Student: The target is an SRCR domain-containing protein from Pseudomonadota: MPGALMHLGAAVTCAHGGPATPTSPYSRVTLSGRAVVTVAGSYTVAYCNLPSAAAALRCVAGQWLSGTTRVFAGGRALALDTSLSLCVPNGAPLVVLDCQTRVSAV

The starting nanobody, numbered sequentially along its chain: QLQLQESGPGLVKPSETLSLTCTVSGGSILNRGYLWSWIRQPPGKGLEWIGHIYYNGYTDYNPSLKNRVTISVDTSKNQFSLKLSSVTAADTAVYYCAREPIRGPELDSRGQGTLVTVSS

Here is the predicted structure of the unmutated complex.
């Protein structure tokens, strides 16, 4: 799937609105000074809004599971705003609310 | 303009499965900024959240109902559905479908609701 390249500073949350921040962006490749994010690069999720009755299942981390097929950084595919994703422990997707739109890839 | 419309039988026998469909018009359930929710209001009681679904199939359910509830989505029909199994009279309520922004107000649109009565 084509999509916009993901990067440090994009607005990403878990599906419950919890802000998600990359923990290992790939700084050797940048988009306007912001590191790209690769497949399997992890995110920390804070303040997941699952109700208190399910608080033990709130998202704490996430990652991209799919990415580019023609472009790589450090031997890994790059994450796209269209990439498959998974948060733990509840299995929610990551949701991209805003990211750069100038650079797309396959 | 976004509209949500509940449909399904208004009368369900005890021990059977309650089944409702929400048809979304004036907007797409494929919008990545929203979850799609079911809520209900039993007579004389407050609103109770049943669960929600993201268009990719991810669900969360109210823990008190999770063993009996299934929410599903049909993106080709722009619809999402509720099934609640093994119903009792306690499941009699007005059922609403709703759109839930991932960021922002908790529910920004809902249907007019449909009464489902569980009775012999």

Tutor: All structures and all gains or losses in binding here are computed predictions, unconfirmed by experiment.

Student: What does Y58D do in the binder's CDR2?

Tutor: This candidate is predicted to bind much more weakly. The binder's Tyr58 hydrogen-bonds to target His16 and lies against that residue and the Gly91, Ala92 and Pro93 loop. With aspartate, the model finds no reliable placement for the binder. A short, charged side chain probably cannot cover the surface that the ring does.

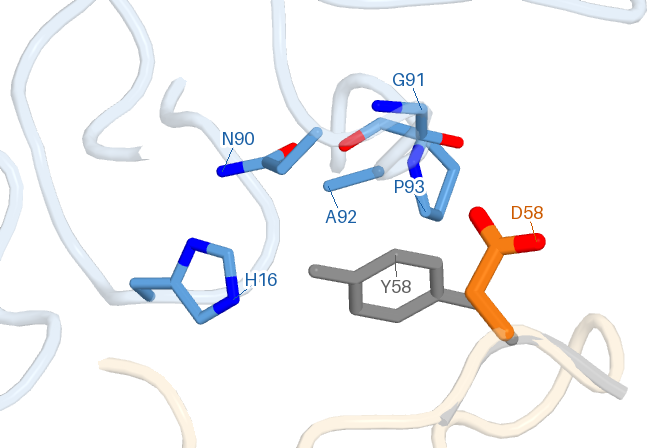
Y58D laid onto the earlier pose, with the old side chain gray, the new one orange, and target residues including His16 and Pro93 blue. Throughout, dashed lines are the polar contacts of just the one model drawn; a bond that most other predictions lack is treated as absent in the text.

Student: And Y54L, in the same loop?

Tutor: Predicted binding is improved, so this becomes the working design. The binder's Tyr54 rests against target Pro93 and Val95, while leucine keeps only Pro93. An aliphatic side chain suits proline's nonpolar ring, but the contacts alone do not explain the gain.

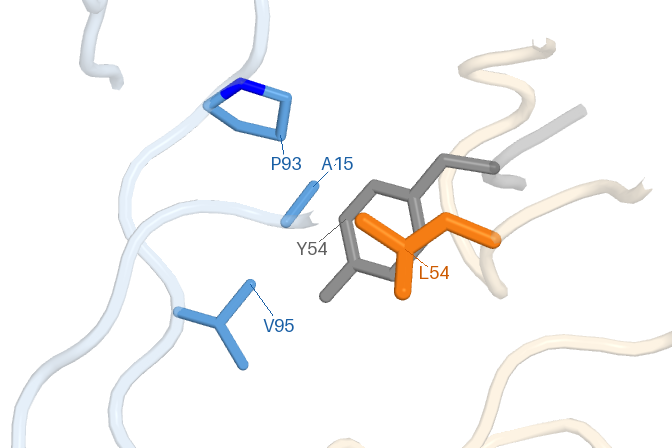
Y54L beside target Ala15, Pro93 and Val95.

Student: What about I102W, in CDR3?

Tutor: The calculation strongly disfavors it. The binder's Ile102 makes a hydrophobic contact with Val95 on a target strand, and the tryptophan candidate has no dependable bound structure. Both side chains are hydrophobic, so the bulk of the indole is the likelier problem.

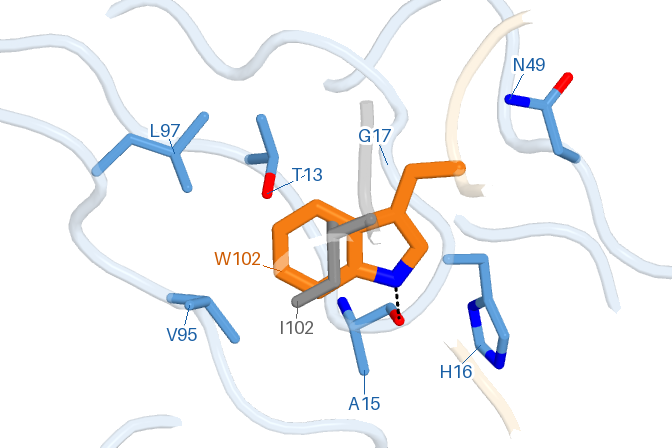
I102W near target Ala15, His16, Val95 and Leu97.

Student: Suppose the substitutions come together, as in R32Y/D60Q/I102K/R103N?

Tutor: That candidate is far less likely to bind, by the model. In the working design, Arg32 forms a salt bridge with target Asp81, Asp60 hydrogen-bonds to target His16, and Ile102 meets target Val95. The binder's Arg103 lies along target Thr13, Gly17 and Pro19, bonding to the Gly17 backbone. All these binder positions change charge and no clear pose emerges, so the blame cannot be divided.

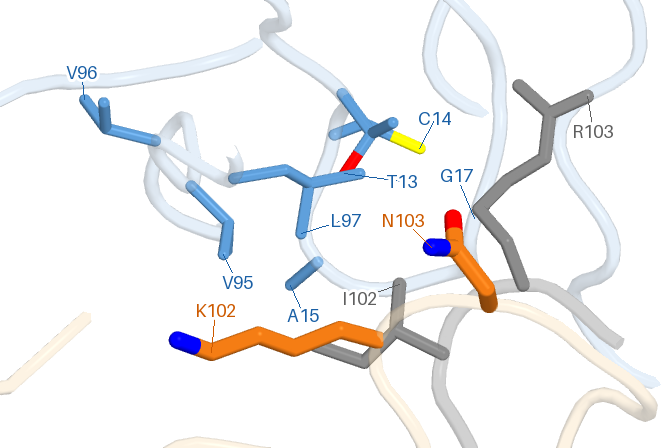
I102K/R103N with target Thr13, Gly17, Val95 and Leu97.

Student: How does R32V fare alone, in CDR1?

Tutor: Predicted binding is reduced. Valine has neither the reach nor the charge to replace the salt bridge from the binder's Arg32 to target Asp81. That may be the cause, though the new complex is too uncertain to show what valine touches.

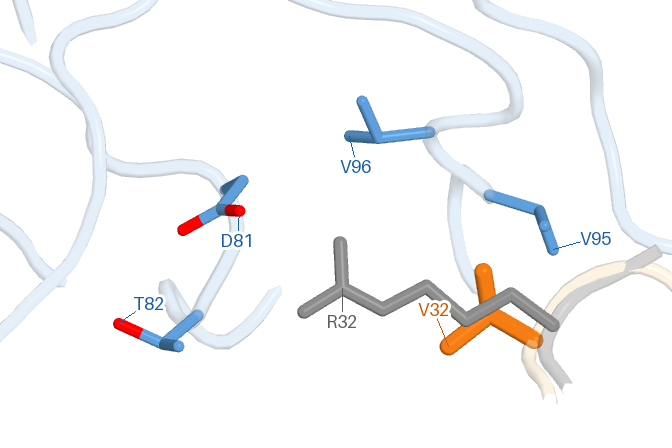
R32V near target Asp81, Thr82, Val95 and Val96.

Student: And R32K/L35Y/D60V/I102Y?

Tutor: It is far inferior by the score, with no trustworthy pose. Large rings replace the binder's Leu35, which grazes target Ala15, and Ile102, which meets target Val95. Valine also cannot make the hydrogen bond from the binder's Asp60 to target His16. Crowding and the missing bond are both plausible causes.

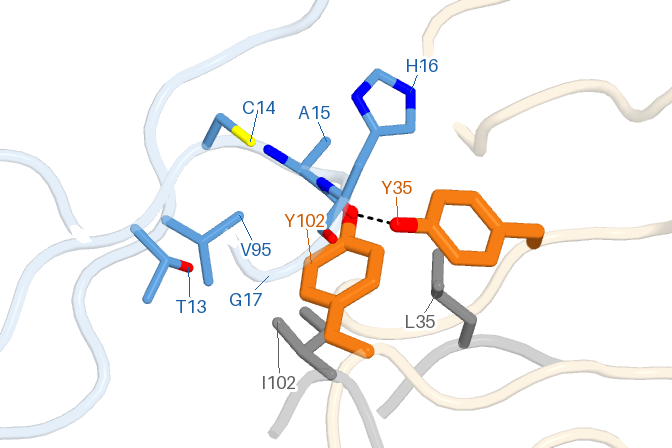
L35Y/I102Y beside target Ala15, His16 and Val95.

Student: What happens with R32K by itself?

Tutor: Predicted binding is essentially unchanged, and the working design keeps arginine. Lysine gives up the salt bridge with target Asp81 and only brushes target Val95. Elsewhere, the binder's Trp49 gains contact with target Ala54 and its Ile102 with target Ala15, while its Tyr58 loses Ala15 and the bond to target His16. The bridge thus seems dispensable. Since valine does worse here, length or positive charge may be what matters.

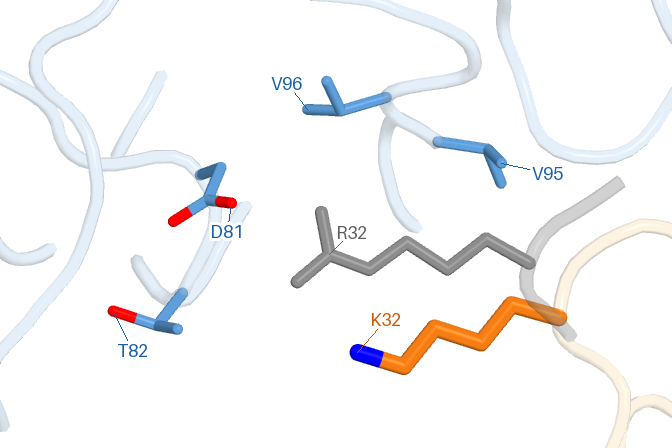
R32K with target Asp81 and Val95.

Student: What does Y58A give?

Tutor: This candidate is predicted to bind far more weakly. In the working design, Tyr58 touches target Ala15, His16, Ala92 and Pro93 and hydrogen-bonds to His16. With alanine, the binder cannot be placed reliably. Alanine adds no charge, so losing the ring could explain both this result and the aspartate one.

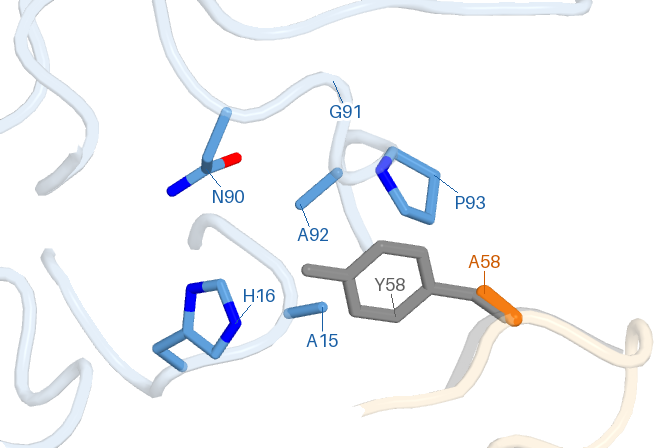
Y58A laid onto the earlier pose, among target Ala15, His16, Ala92 and Pro93.

Student: And D60V alone, in CDR2?

Tutor: Predicted binding is sharply reduced. The carboxylate of the binder's Asp60 accepts a hydrogen bond from target His16, which valine's side chain cannot do, and no convincing complex forms in the model. This suggests that the histidine needs a polar partner here. The substitution could also account for the result of the earlier combination containing it.

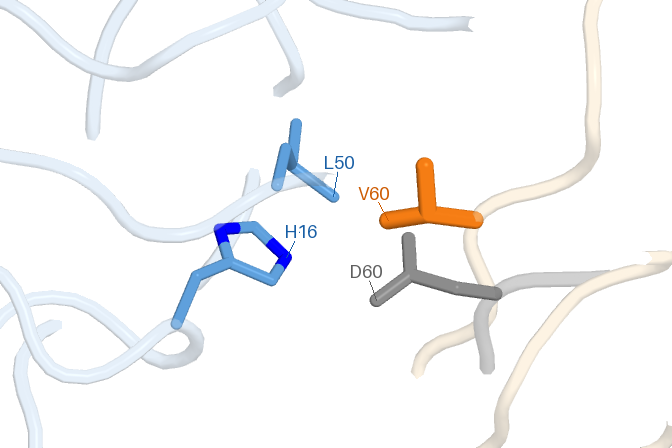
D60V next to target His16 and Leu50.

Student: How about Y58M?

Tutor: It is heavily disfavored by the calculation, and its bound position is unresolved. Methionine offers hydrophobic bulk, but lacks the flat ring and hydroxyl that the binder's Tyr58 presents to target His16 and the loop around Ala92. Nonpolar surface alone appears insufficient.

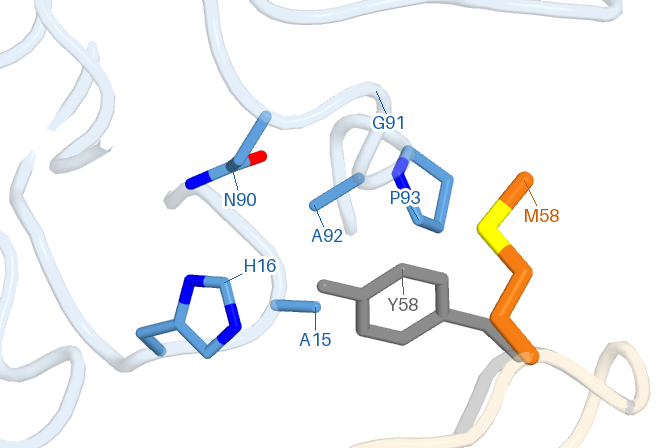
Y58M laid onto the earlier pose, near target His16, Ala92 and Pro93.

Student: What does R103Y do in CDR3?

Tutor: The candidate is less likely to bind, by the model. The binder's Arg103 contacts target Thr13, Gly17 and Pro19 and bonds to the Gly17 backbone, whereas tyrosine leans on target Leu97. The binder's Ile102 picks up target Ala15 and a backbone hydrogen bond with Gly17. However, its Arg32 loses the salt bridge, and its Tyr58 loses target Ala15 and the His16 bond. The new contacts apparently do not repay these losses.

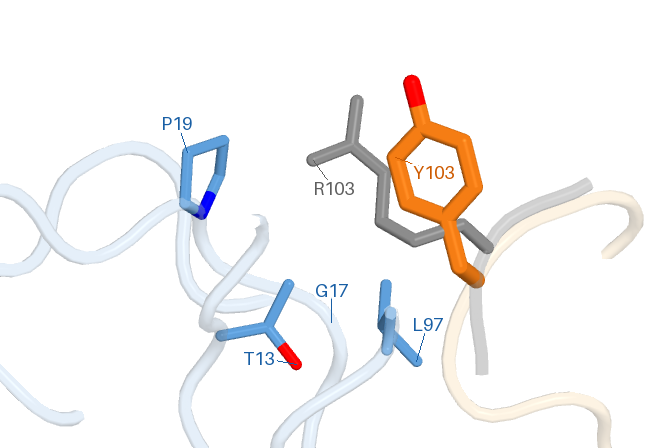
R103Y among target Thr13, Gly17, Pro19 and Leu97.

Student: And Y58A/D60W/I102L/R103M?

Tutor: It is far inferior by the score and yields no credible pose. The binder loses the side chains that hydrogen-bond to target His16 and the Gly17 backbone, and the one facing target Val95 changes shape. Y58A alone already causes a large predicted loss, so this says little about the other substitutions.

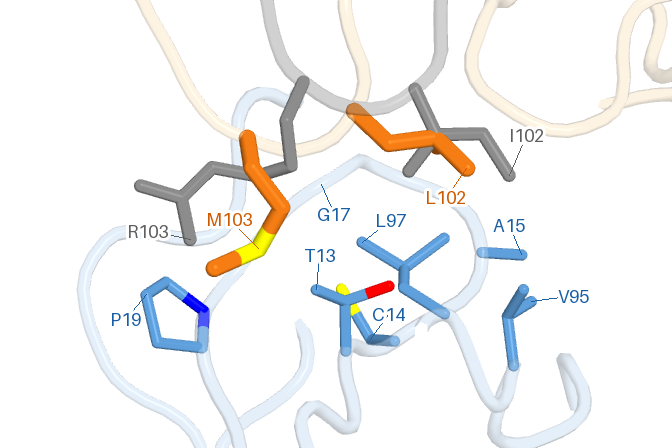
I102L/R103M with target Thr13, Gly17, Pro19 and Val95.

Student: What about Y58V?

Tutor: Predicted binding is greatly reduced, so the working design still carries only Y54L. The model cannot settle on a complex. Valine is probably too short to span target His16 and Pro93 as the binder's Tyr58 does, and its side chain offers no hydrogen bond.

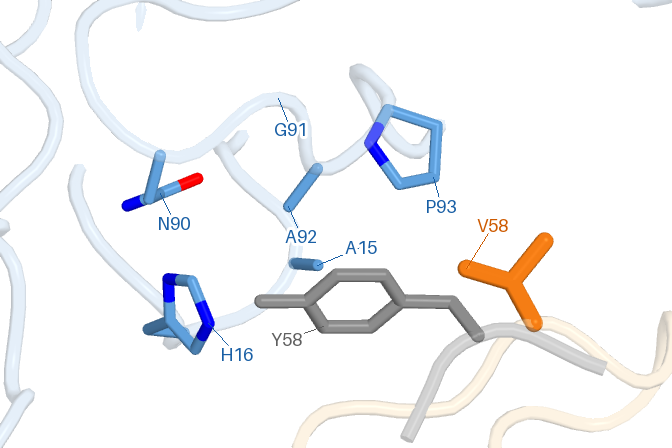
Y58V beside target His16, Ala92 and Pro93.

Student: How does L35I/L54I/Y58H/I102V compare?

Tutor: It is predicted to bind more tightly and becomes the working design. The binder's His58 hydrogen-bonds to target Asn90 and lies against Asn90, Gly91 and Ala92, where tyrosine bonded to target His16. Its Ile35 lightly touches target His16 as well as Ala15, its Ile54 keeps target Pro93, and its Val102 meets target Ala15 instead of Val95.

Elsewhere in the binder, Asp60 gains a hydrogen bond to target Asn90, Trp49 reaches target Ala54 and Tyr55 reaches target Pro93, while Arg32 loses its salt bridge. Histidine retains a flat ring able to hydrogen-bond, which may set it apart from the earlier replacements, but this candidate alone cannot credit any one substitution.

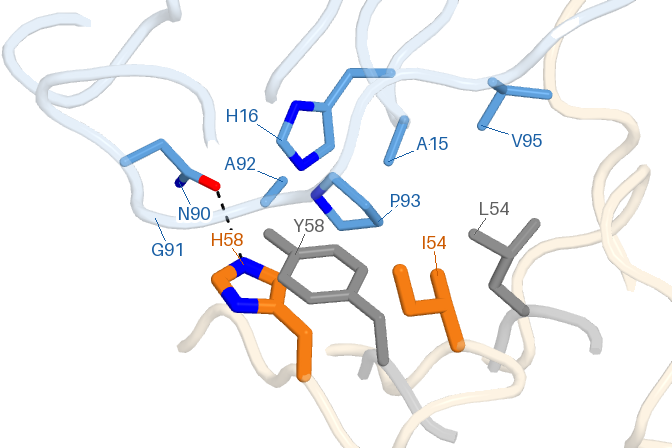
L54I/Y58H with target His16, Asn90, Gly91, Ala92 and Pro93.

Student: What if H58Y now puts the tyrosine back?

Tutor: The calculation strongly disfavors that, so histidine stays. The binder's His58 fits against the target loop at Asn90, whereas tyrosine leaves the complex ill defined. This isolates histidine as important in the current design. Tyrosine serves in the earlier ones, so the best ring seems to depend on its neighbors, and the larger one may no longer fit.

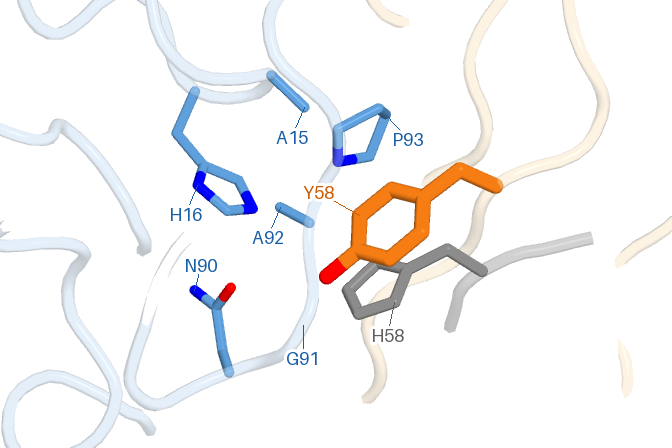
H58Y near target His16, Asn90, Gly91 and Ala92.

Student: And G33Y, in CDR1?

Tutor: Predicted binding is improved, and the substitution is kept. The binder's Gly33 has no consistent contact with the target. Tyrosine lies across target Val95 and Leu97 and hydrogen-bonds to the backbone of Val96 between them, while the binder's Val102 also gains contact with Val95. The likely benefit is that one side chain both covers a hydrophobic patch on the strand and satisfies a polar backbone group.

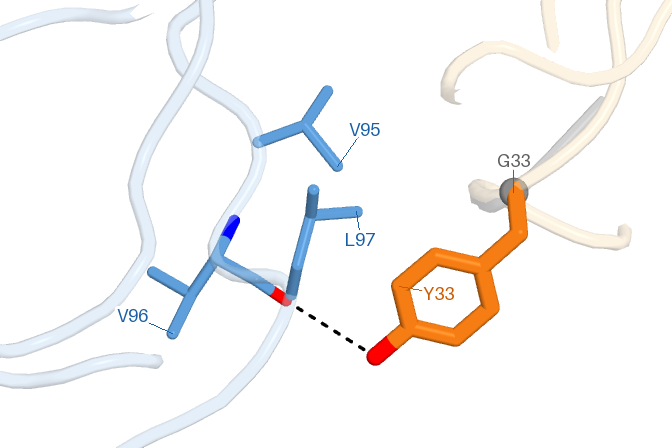
G33Y beside target Val95, Val96 and Leu97.

Student: Which design is best overall?

Tutor: That last candidate, carrying G33Y/L35I/Y54I/Y58H/I102V relative to the start. It is predicted to bind much more tightly than the starting nanobody, with moderate confidence in the modelled interface.

Its sequence is: QLQLQESGPGLVKPSETLSLTCTVSGGSILNRYYIWSWIRQPPGKGLEWIGHIIYNGHTDYNPSLKNRVTISVDTSKNQFSLKLSSVTAADTAVYYCAREPVRGPELDSRGQGTLVTVSS

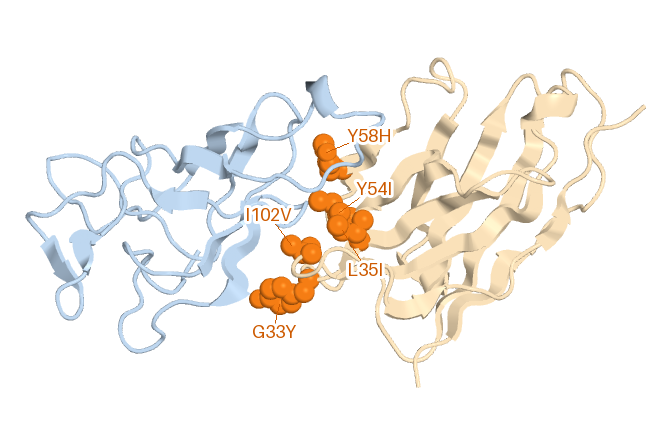
The whole final complex, with the target pale blue, the binder pale orange, and side chains that differ from the start as orange spheres.

Student: So what does this target want from a binder?

Tutor: The predictions favor polar partners for target His16 and Asn90. In the binder, that means Asp60, which bonds to both, and a hydrogen-bonding ring at position 58, specifically histidine in the final setting.

They also favor hydrophobic cover nearby: the binder's Tyr33 over target Val95 and Leu97, its Ile54 and Tyr55 against target Pro93, and its compact Val102 at target Ala15 and Val95. The binder's Arg103, which ends up against target Leu97, is preferred to tyrosine where the two are compared. Its framework residues Trp49 and Pro63 add contacts around target Ala54, though no candidate tests them.

By the model, the things to avoid in the binder are aspartate, alanine, valine or methionine at position 58, valine at 60, and a side chain as bulky as tryptophan at 102. Position 32 tolerates lysine better than valine, and its salt bridge does not appear essential.